Interviewer: The target is an outer membrane beta-barrel protein from a Saprospiraceae bacterium. Every structure and every verdict on binding here is computed from predicted models; nothing has been measured.

Target sequence: MKRVFITLMLVAGFLGFQSAHAQFSAGAGLAYGTDSGVNGDGAIGIQARAMYQFMENIRGSANFTFFLVDDPVNFSTLNVDGHYLFLNESFLVYALAGLNLAFVSVDLGAFGDASDSELGLNLGGGIQLPITDALGLLGEVKYVIGDADQLVLTVGAIFGF

Starting binder: GPPAAYLILHRAARRRLYEKFKEELKGKNLSEEEIKELFKEFIKDFPYGNKKEFYNFLVKVKNGGLLEPLEKAVEKVQ

Backbone model:
């Protein structure tokens, strides 16, 4: 009884929040990290992102990138970025700053699995071009500052609500 | 600059190898410093600064290439 009521209130609150903040967008794309390869080269990754526009010129962005690296290694990143939107008529131009969480693991056989993570800083910018009322294309350049610096280039499709 | 995946992975792999090495010496009445000294010898050939060499080392470890050195390190305690 009480749990059902609480659950319904949370769902209603979430739906109400979505209505009042109908500036949510989501996307998928490809990323290229110049130093994400384990053999000394760059690597391509598959990315999903969610973005939320808080104000006319301020947008939050979260993305998860799974880099396609050779076994036995796995490499992923989670990025939480703030965007400052400069142009908002025909297309968007934005600057970004944020945080990068890099996750790495490797299978060491009899020694087990090894994993670790690293926090870095993001600086960069991008452009978002409308294609239809519901679809846009995004291009982004991001410099990741940490123990190991790299440049991450992203192209993606963005679907707005 | 060095790649983010390499540096994180290097740290993770070294730490995991040490943890397992320490477990194998658990019943040998050794101090932390003694275990660290034995570990230094155990991983004396751990690659440094070369990504391809390091990747090949990881594959070697996965395939059991450090098991004989581990046995020898354990035998030295006795």
């Amino acid at each position: 009884m009480k749990r059902v009521f609480i659950t319904l209130m949370l769902v209603a609150g979430f739906l109400g929040f979505q209505s009042a903040h109908a500036q949510f967008s989501a996307g998928a794309g490809l990323a290229y990290g110049t130093d994400s390869g384990v053999n000394g080269d760059g690597a391509i990754g598959i990315q999903a992102r969610a973005m939320y526009q808080f104000m006319e010129n301020i947008r939050g962005s979260a993305n998860f990138t799974f880099f396609l690296v050779d076994d036995p290694v796995n490499f992923s990143t989670l990025n939480v970025d703030g965007h400052y939107l400069f142009l908002n008529e025909s297309f968007l131009v934005y600057a970004l700053a944020g945080l990068n969480l890099a996750f790495v693991s490797v299978d060491l056989g009899a020694f087990g699995d090894a994993s670790d993570s690293e926090l870095g800083l993001n600086l960069g910018g991008g452009i978002q071009l409308p294609i239809t009322d519901a679809l846009g294309l995004l291009g982004e350049v991001k410099y990741v500052i940490g123990d190991a610096d790299q440049l991450v280039l992203t192209v993606g499709a963005i679907f707005g609500f | 600059g060095p790649p983010a995946a390499y540096l994180i992975l290097h740290r993770a792999a070294r730490r995991r190898l040490y943890e397992k090495f320490k477990e194998e010496l658990k019943g040998k009445n050794l101090s932390e410093e003694e275990i660290k000294e034995l570990f230094k010898e155990f991983i004396k050939d751990f690659p440094y600064g070369n990504k391809k060499e390091f990747y090949n080392f990881l594959v070697k470890v996965k395939n059991g290439g450090l098991l004989e050195p581990l046995e020898k390190a354990v035998e030295k305690v006795q």

The first step is G1A, at the binder's N-terminal loop. Is G1A an upgrade?

Designer: No, more of a sidegrade: predicted binding is about the same, so the starting design stays the incumbent. G1 only grazes the target's D35, and A1 has no lasting contact at all. With so little at stake there, a small change probably has little to disturb.

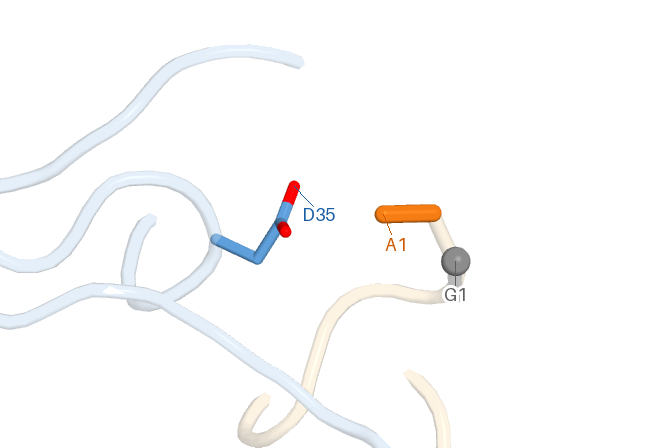
Close-up of G1A, with the old side chain in gray, the new one in orange and the target's D35 in blue. In every panel, a dashed line is a polar contact in that particular model; only those that persist from model to model count as bonds in the text.

Interviewer: Next is K52E, on the binder's helix 3. Is binding to the target preserved in the K52E variant?

Designer: Preserved and improved, according to the prediction, and K52E is carried forward. The contacts don't really explain it. Both K52 and E52 make only slight contact with the target's N39. Elsewhere, the binder's A5 gains packing against S36 and the K51 side chain gains a hydrogen bond to the backbone of G40, while Y55 loses its packing against P72.

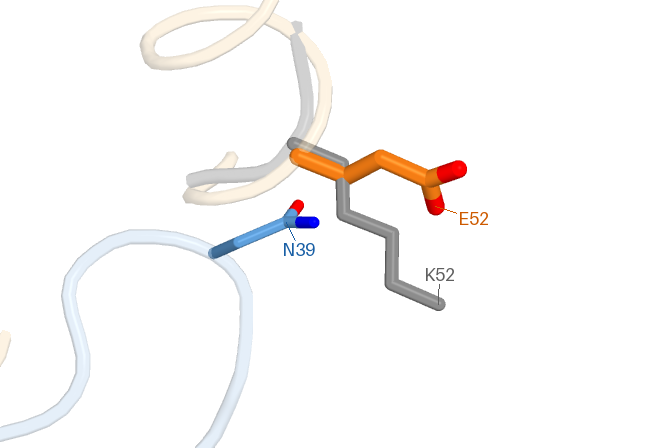
Close-up of K52E beside the target's N39.

Interviewer: With E52 in place, the next substitution is P3N, in the N-terminal loop. Any binding benefit from P3N?

Designer: No benefit, no harm, as far as the models can tell, and the incumbent keeps P3. Proline and asparagine both rest against the target's D35. The one recorded loss is A5's packing against S36, and it doesn't shift the overall prediction.

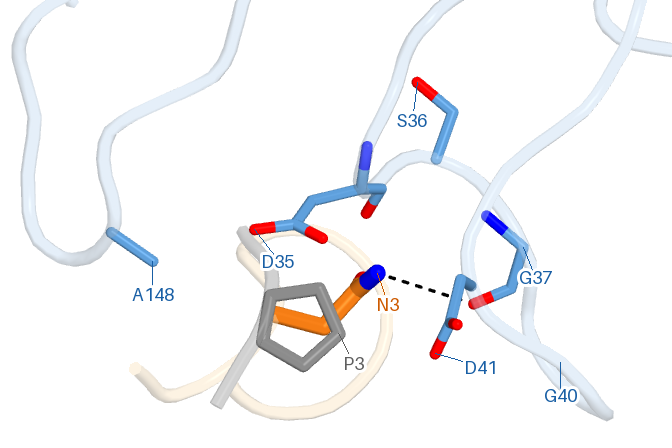
Close-up of P3N, with the target's D35, S36, G37, G40, D41 and A148.

Interviewer: One residue along is A4T. Explain what A4T does to the binding of the binder.

Designer: It leaves predicted binding essentially unchanged, so A4 stays. A4 lightly touches the target's D35 and A148; T4 lightly touches D35 and Q150. The binder's K51 gains a salt bridge with D35, but A5 again loses S36. A gain and a loss of this kind may simply offset each other.

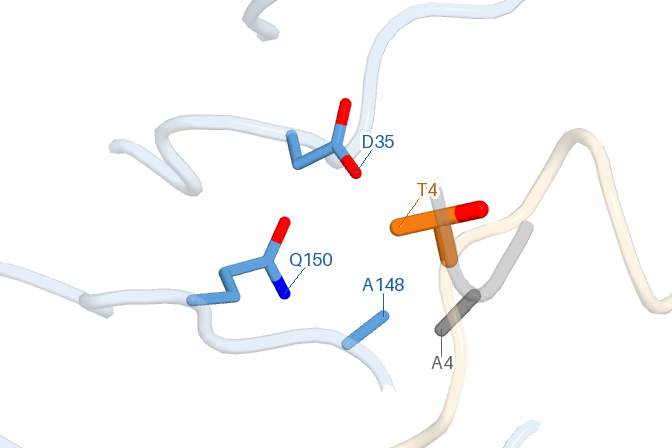
Close-up of A4T, with the target's D35, A148 and Q150.

Interviewer: Now A5Y, at the end of that loop, just before helix 1. Is A5Y an upgrade?

Designer: Yes, a predicted upgrade, and Y5 joins E52 in the incumbent. A5 packs only on the target's S36 and F75. Y5 covers S36, V73, F75 and V104, and its side chain hydrogen-bonds to the backbone of S36 and G37. A large aromatic side chain with a polar hydroxyl plausibly suits a patch that is part greasy, part exposed backbone. There are costs: R11 loses its hydrogen bond to the backbone of S117, and K51 loses the one to G40. P3 also moves, from D35 to V38, N39 and G40.

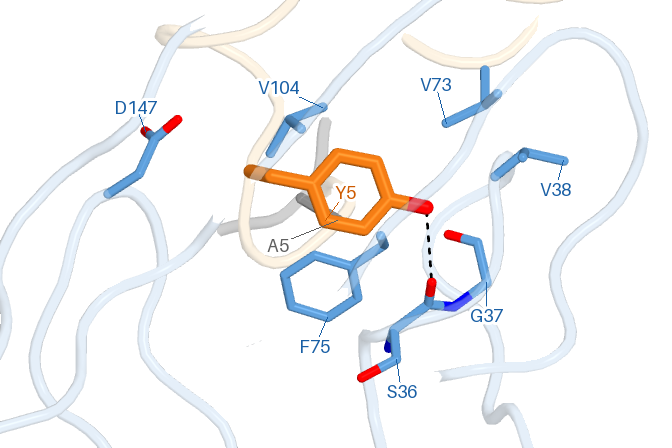
Close-up of A5Y, with the target's S36, G37, V38, V73, F75, V104 and D147.

Interviewer: P3 now has different neighbours, and P3N is tried again. Is binding to the target preserved in the P3N variant?

Designer: Yes, essentially preserved in the prediction, though not improved, so P3 remains. The proline packs on the target's V38, N39 and G40. N3 gives those up for light touches on D35, D147 and D149. Since so much contact can go without a clear penalty, this position probably contributes little.

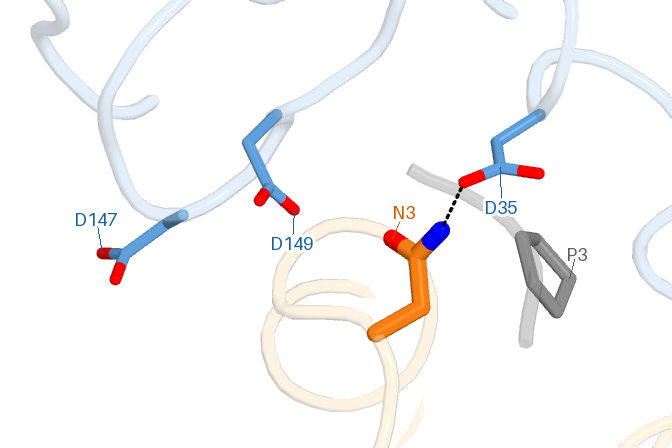
Close-up of P3N, with the old binder laid onto the new pose and the target's D35, D147 and D149 shown.

Interviewer: The next step pairs two helix 1 substitutions, L7V + K20L. Any binding benefit from L7V + K20L?

Designer: None. It's a liability in the prediction, and both are dropped. L7 packs on the target's D147 and hydrogen-bonds to it through its own backbone; V7 keeps the packing but loses the hydrogen bond. K20 and L20 both pack on F111. A4 also loses a backbone hydrogen bond with A148, and P3 loses N39. The broken backbone bonds are a possible cause, but the pair can't show which substitution is responsible.

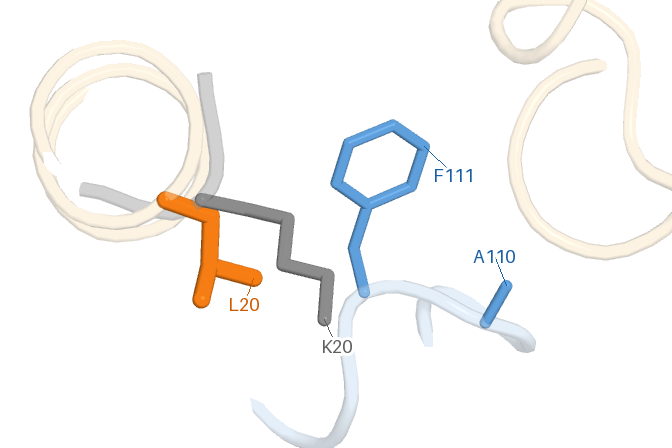
Close-up of K20L, with the target's A110 and F111.

Interviewer: Position 7 comes up alone this time, as L7I. Explain what L7I does to the binding of the binder.

Designer: It leaves predicted binding about the same, and L7 is retained. I7 keeps both the packing on the target's D147 and the backbone hydrogen bond to it. Next door, I8 swaps packing on D147 for packing on S117. Leucine and isoleucine are similar in size and greasiness, so a near-tie seems reasonable.

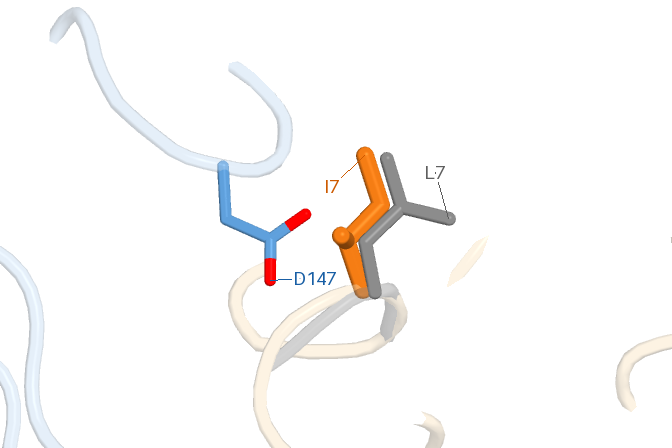
Close-up of L7I beside the target's D147.

Interviewer: Y5 is now challenged by Y5P. Is Y5P an upgrade?

Designer: No, a predicted downgrade, so Y5 stays. P5 still packs on the target's S36 and F75, but it loses V73, V104 and both side-chain hydrogen bonds, to the backbone of S36 and G37. P3 slides back to D35 as well. Proline has neither the aromatic ring nor the hydroxyl, which likely accounts for much of the loss.

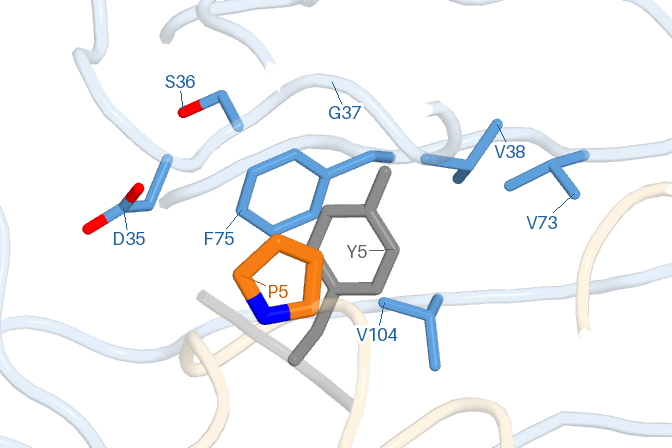
Close-up of Y5P, with the target's D35, S36, G37, V38, V73, F75 and V104.

Interviewer: On helix 3, the next step is Y55F + L58M. Is binding to the target preserved in the Y55F + L58M variant?

Designer: No, it's reduced in the prediction, and neither is kept. Y55 packs on the target's V38, D71 and P72, and its side chain hydrogen-bonds to the backbone of D71. F55 keeps that packing and adds V73, but without a hydroxyl it can't make the hydrogen bond. M58 packs on V106 just as L58 does. The missing bond is a fair suspect, but Y5 also loses its hydrogen bond to G37, and the two substitutions aren't separated.

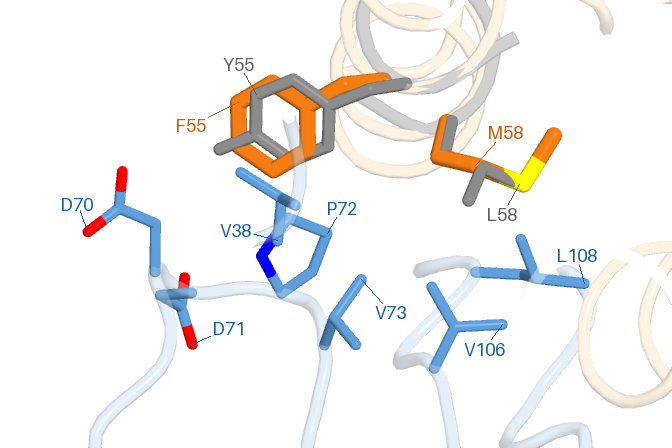
Close-up of Y55F + L58M, with the target's V38, D70, D71, P72, V73, V106 and L108.

Interviewer: Then L9F + K51M, one on helix 1 and one on helix 3. Any binding benefit from L9F + K51M?

Designer: None. It's a serious liability: predicted binding is far worse, and the incumbent stands. Yet the contacts at both positions grow. L9 packs on the target's V73, V104 and V106, and F9 adds N74 and F75. K51 merely brushes N39, while M51 packs on V38 and N39. The damage shows elsewhere: A4 loses its backbone hydrogen bonds with D35 and A148. Perhaps the bulkier phenylalanine crowds the site, but the pair leaves that open.

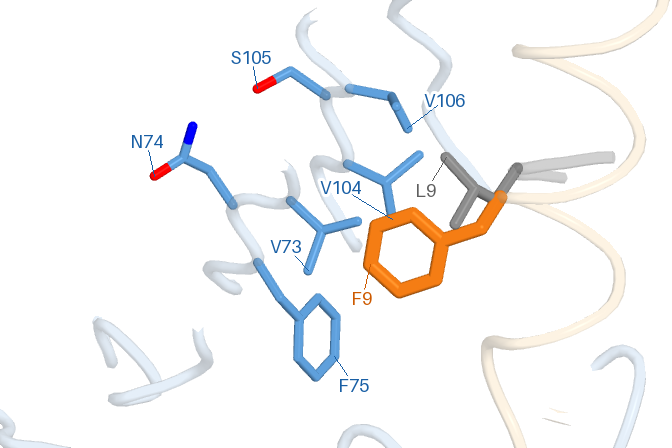
Close-up of L9F, with the target's V73, N74, F75, V104, S105 and V106.

Interviewer: Position 55 returns alone, as Y55N. Explain what Y55N does to the binding of the binder.

Designer: It impairs predicted binding, so Y55 stays. N55 packs only on the target's V38. Contact with D71 and P72 is gone, and so is the side-chain hydrogen bond to the backbone of D71. K62, also on helix 3, loses P72 too. Asparagine is polar but small and not aromatic, so it probably can't fill the tyrosine's place.

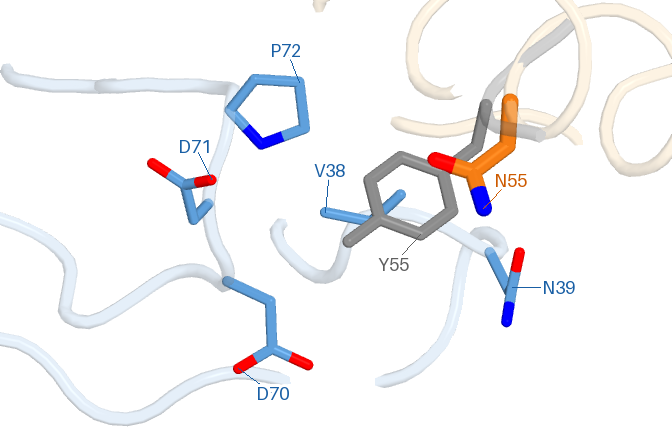
Close-up of Y55N, with the target's V38, N39, D70, D71 and P72.

Interviewer: Back in the N-terminal loop, the substitution is P2S. Is P2S an upgrade?

Designer: No, more of a sidegrade; the prediction is about level and P2 remains. P2 makes only light contact with the target's D35, G40 and A148, and S2 still grazes D35 and G40. A residue this loosely engaged likely has little say in binding.

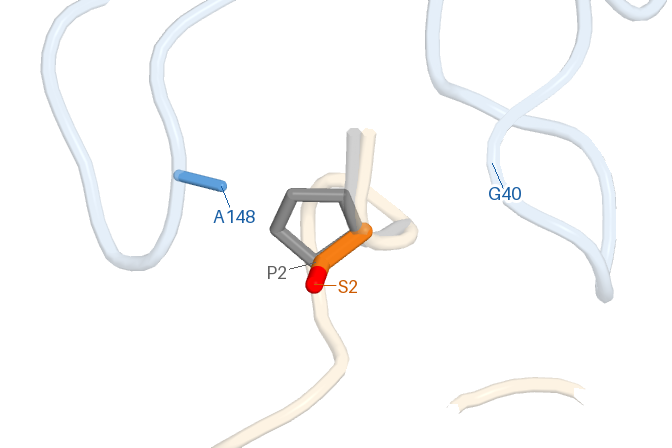
Close-up of P2S, with the target's G40 and A148.

Interviewer: In the middle of helix 1 comes R16W. Is binding to the target preserved in the R16W variant?

Designer: No, it's sharply reduced in the prediction, and R16 is kept. R16 packs on the target's L108, D113 and A114, and its side chain hydrogen-bonds to the backbone of F111. W16 packs on L108, F111 and A114 but loses that bond and D113. The binder's L17 also loses its packing on L108 and F111. My inference is that tryptophan's bulk displaces a useful neighbour.

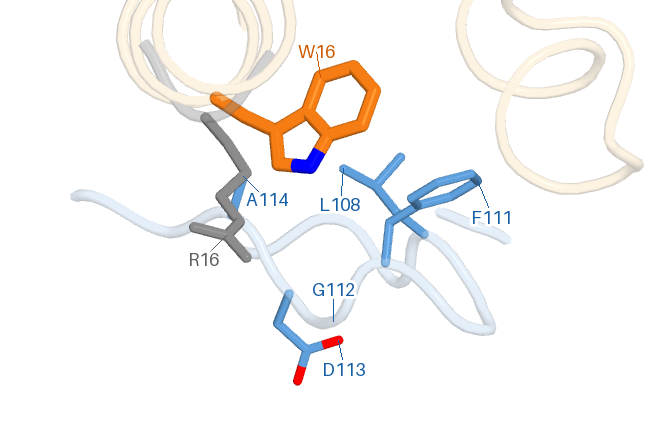
Close-up of R16W, with the target's L108, F111, G112, D113 and A114.

Interviewer: The next pair is A13M + F42S, on helices 1 and 2. Any binding benefit from A13M + F42S?

Designer: None. It's a liability, and a large one by prediction, so both are rejected. A13 lightly touches the target's L108 and A114; M13 packs on L108. F42 packs on F111, whereas S42 has no steady contact. R11 gains a salt bridge with D147, but A4 loses its backbone bond with A148 and Y5 its hydrogen bond to G37. Trading a large aromatic for a small polar residue may well hurt at F111, though M13 can't be cleared of blame.

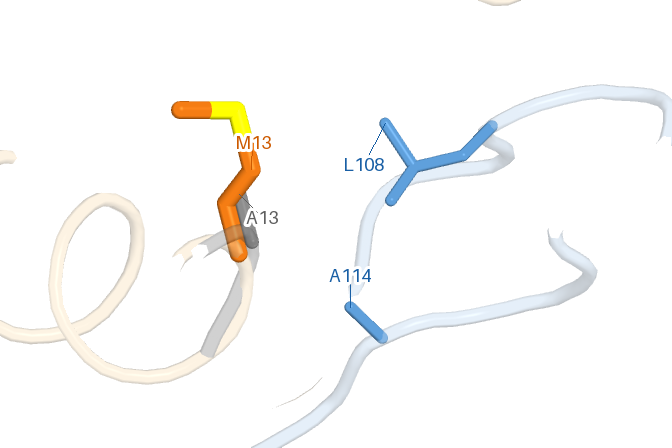
Close-up of A13M, with the target's L108 and A114.

Interviewer: Positions 16 and 55 now change together, as R16Q + Y55V. Explain what R16Q + Y55V does to the binding of the binder.

Designer: It impairs predicted binding, and neither is adopted. Q16 reproduces the contacts of R16: packing on the target's L108, D113 and A114, and a side-chain hydrogen bond to the backbone of F111. V55 keeps only V38, losing D71, P72 and the tyrosine's hydrogen bond. That points towards position 55, in line with Y55N, but the pair doesn't prove it.

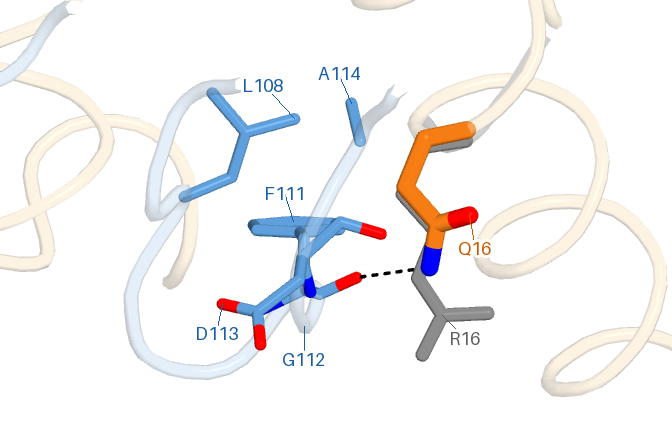
Close-up of R16Q, with the target's L108, F111, G112, D113 and A114.

Interviewer: Position 7 again, with an aromatic: L7F. Is L7F an upgrade?

Designer: No, more of a sidegrade, with predicted binding about the same, so L7 holds. F7 keeps the packing on the target's D147 and the backbone hydrogen bond to it, while I8 gains packing on S117. The added ring finds no new partner of its own, which may be why nothing much changes.

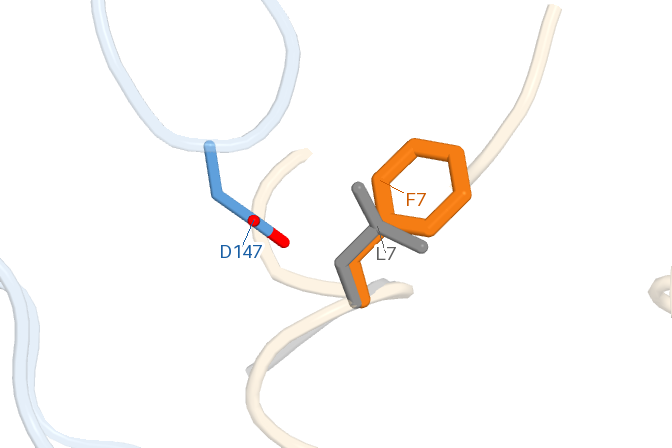
Close-up of L7F beside the target's D147.

Interviewer: Now L7H + R16Q, both on helix 1. Is binding to the target preserved in the L7H + R16Q variant?

Designer: Preserved and improved, by prediction, and both are carried forward. H7 keeps L7's packing and backbone hydrogen bond to the target's D147, and its side chain adds another hydrogen bond to D147. Q16 again matches the contacts of R16. G1 gains backbone hydrogen bonds with N39 and G40, while P3 loses packing on those two and Y5 loses its bond to G37. A polar histidine beside an acidic aspartate is a plausible help, but the pair doesn't say how the credit divides.

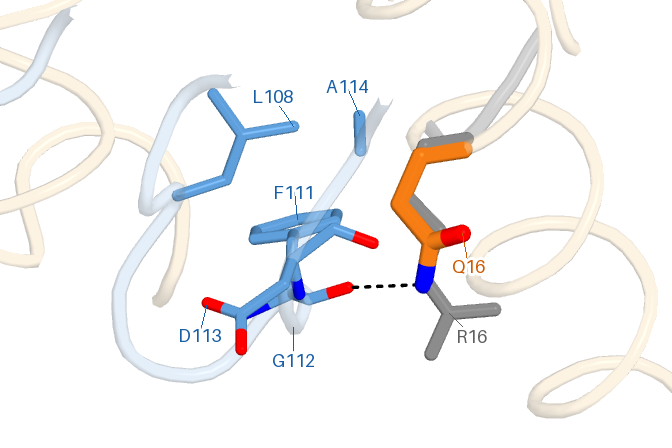
Close-up of R16Q, with the target's L108, F111, G112, D113 and A114.

Interviewer: Which design is the overall best, and how does it compare with the start?

Designer: The incumbent after L7H + R16Q is the best. It carries K52E + A5Y + L7H + R16Q and is predicted to bind far better than the starting design.

Final binder: GPPAYYHILHRAARRQLYEKFKEELKGKNLSEEEIKELFKEFIKDFPYGNKEEFYNFLVKVKNGGLLEPLEKAVEKVQ

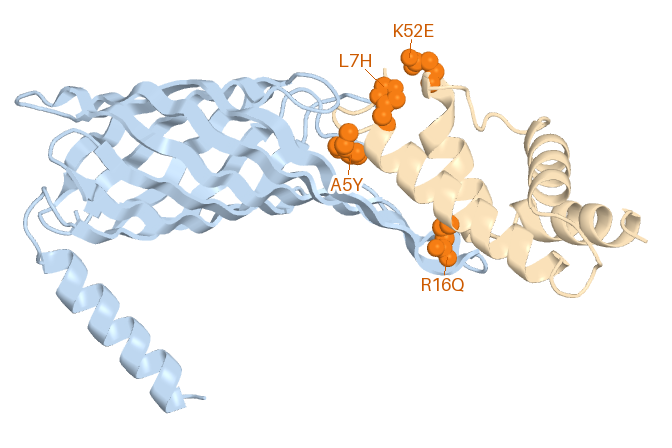
The whole final complex, with the target in pale blue, the binder in pale orange and the side chains that differ from the start as orange spheres.

Interviewer: So what does this target want from a binder?

Designer: The predictions favor a large aromatic with a hydroxyl at two binder positions. Y5 covers S36, V73, F75 and V104 on the target; alanine and proline there both do worse. Y55 sits against V38, D71 and P72. Asparagine alone weakens it, and phenylalanine and valine appear only in losing pairs.

Helix 1 carries much of the rest. Position 7 should keep its backbone hydrogen bond to D147. Leucine, isoleucine and phenylalanine come out about even, histidine appears in a winning pair, and valine, which loses the bond, in a losing one. Position 16 favors a polar side chain that reaches the backbone of F111. Arginine and glutamine both do so, and tryptophan is strongly disfavored. Leucine looks the safer choice at position 9, since phenylalanine there belongs to a much weaker pair.

The target's acidic residues are met by basic ones on the binder: R11 with D116 and E118, R15 with D116, and K62 with D107. Its F111 is met by greasy residues such as L17, L66 and L70. None of these is tested by substitution, so their importance is inferred from contacts alone.

Positions 1 to 4 tolerate the single changes tried, so they offer little leverage. E52 is favored for reasons the contacts don't reveal. The main things to avoid are extra bulk at position 16, losing the tyrosines, and assuming that more contact means better binding: L9F + K51M gains contacts at both positions and is still predicted to be far worse.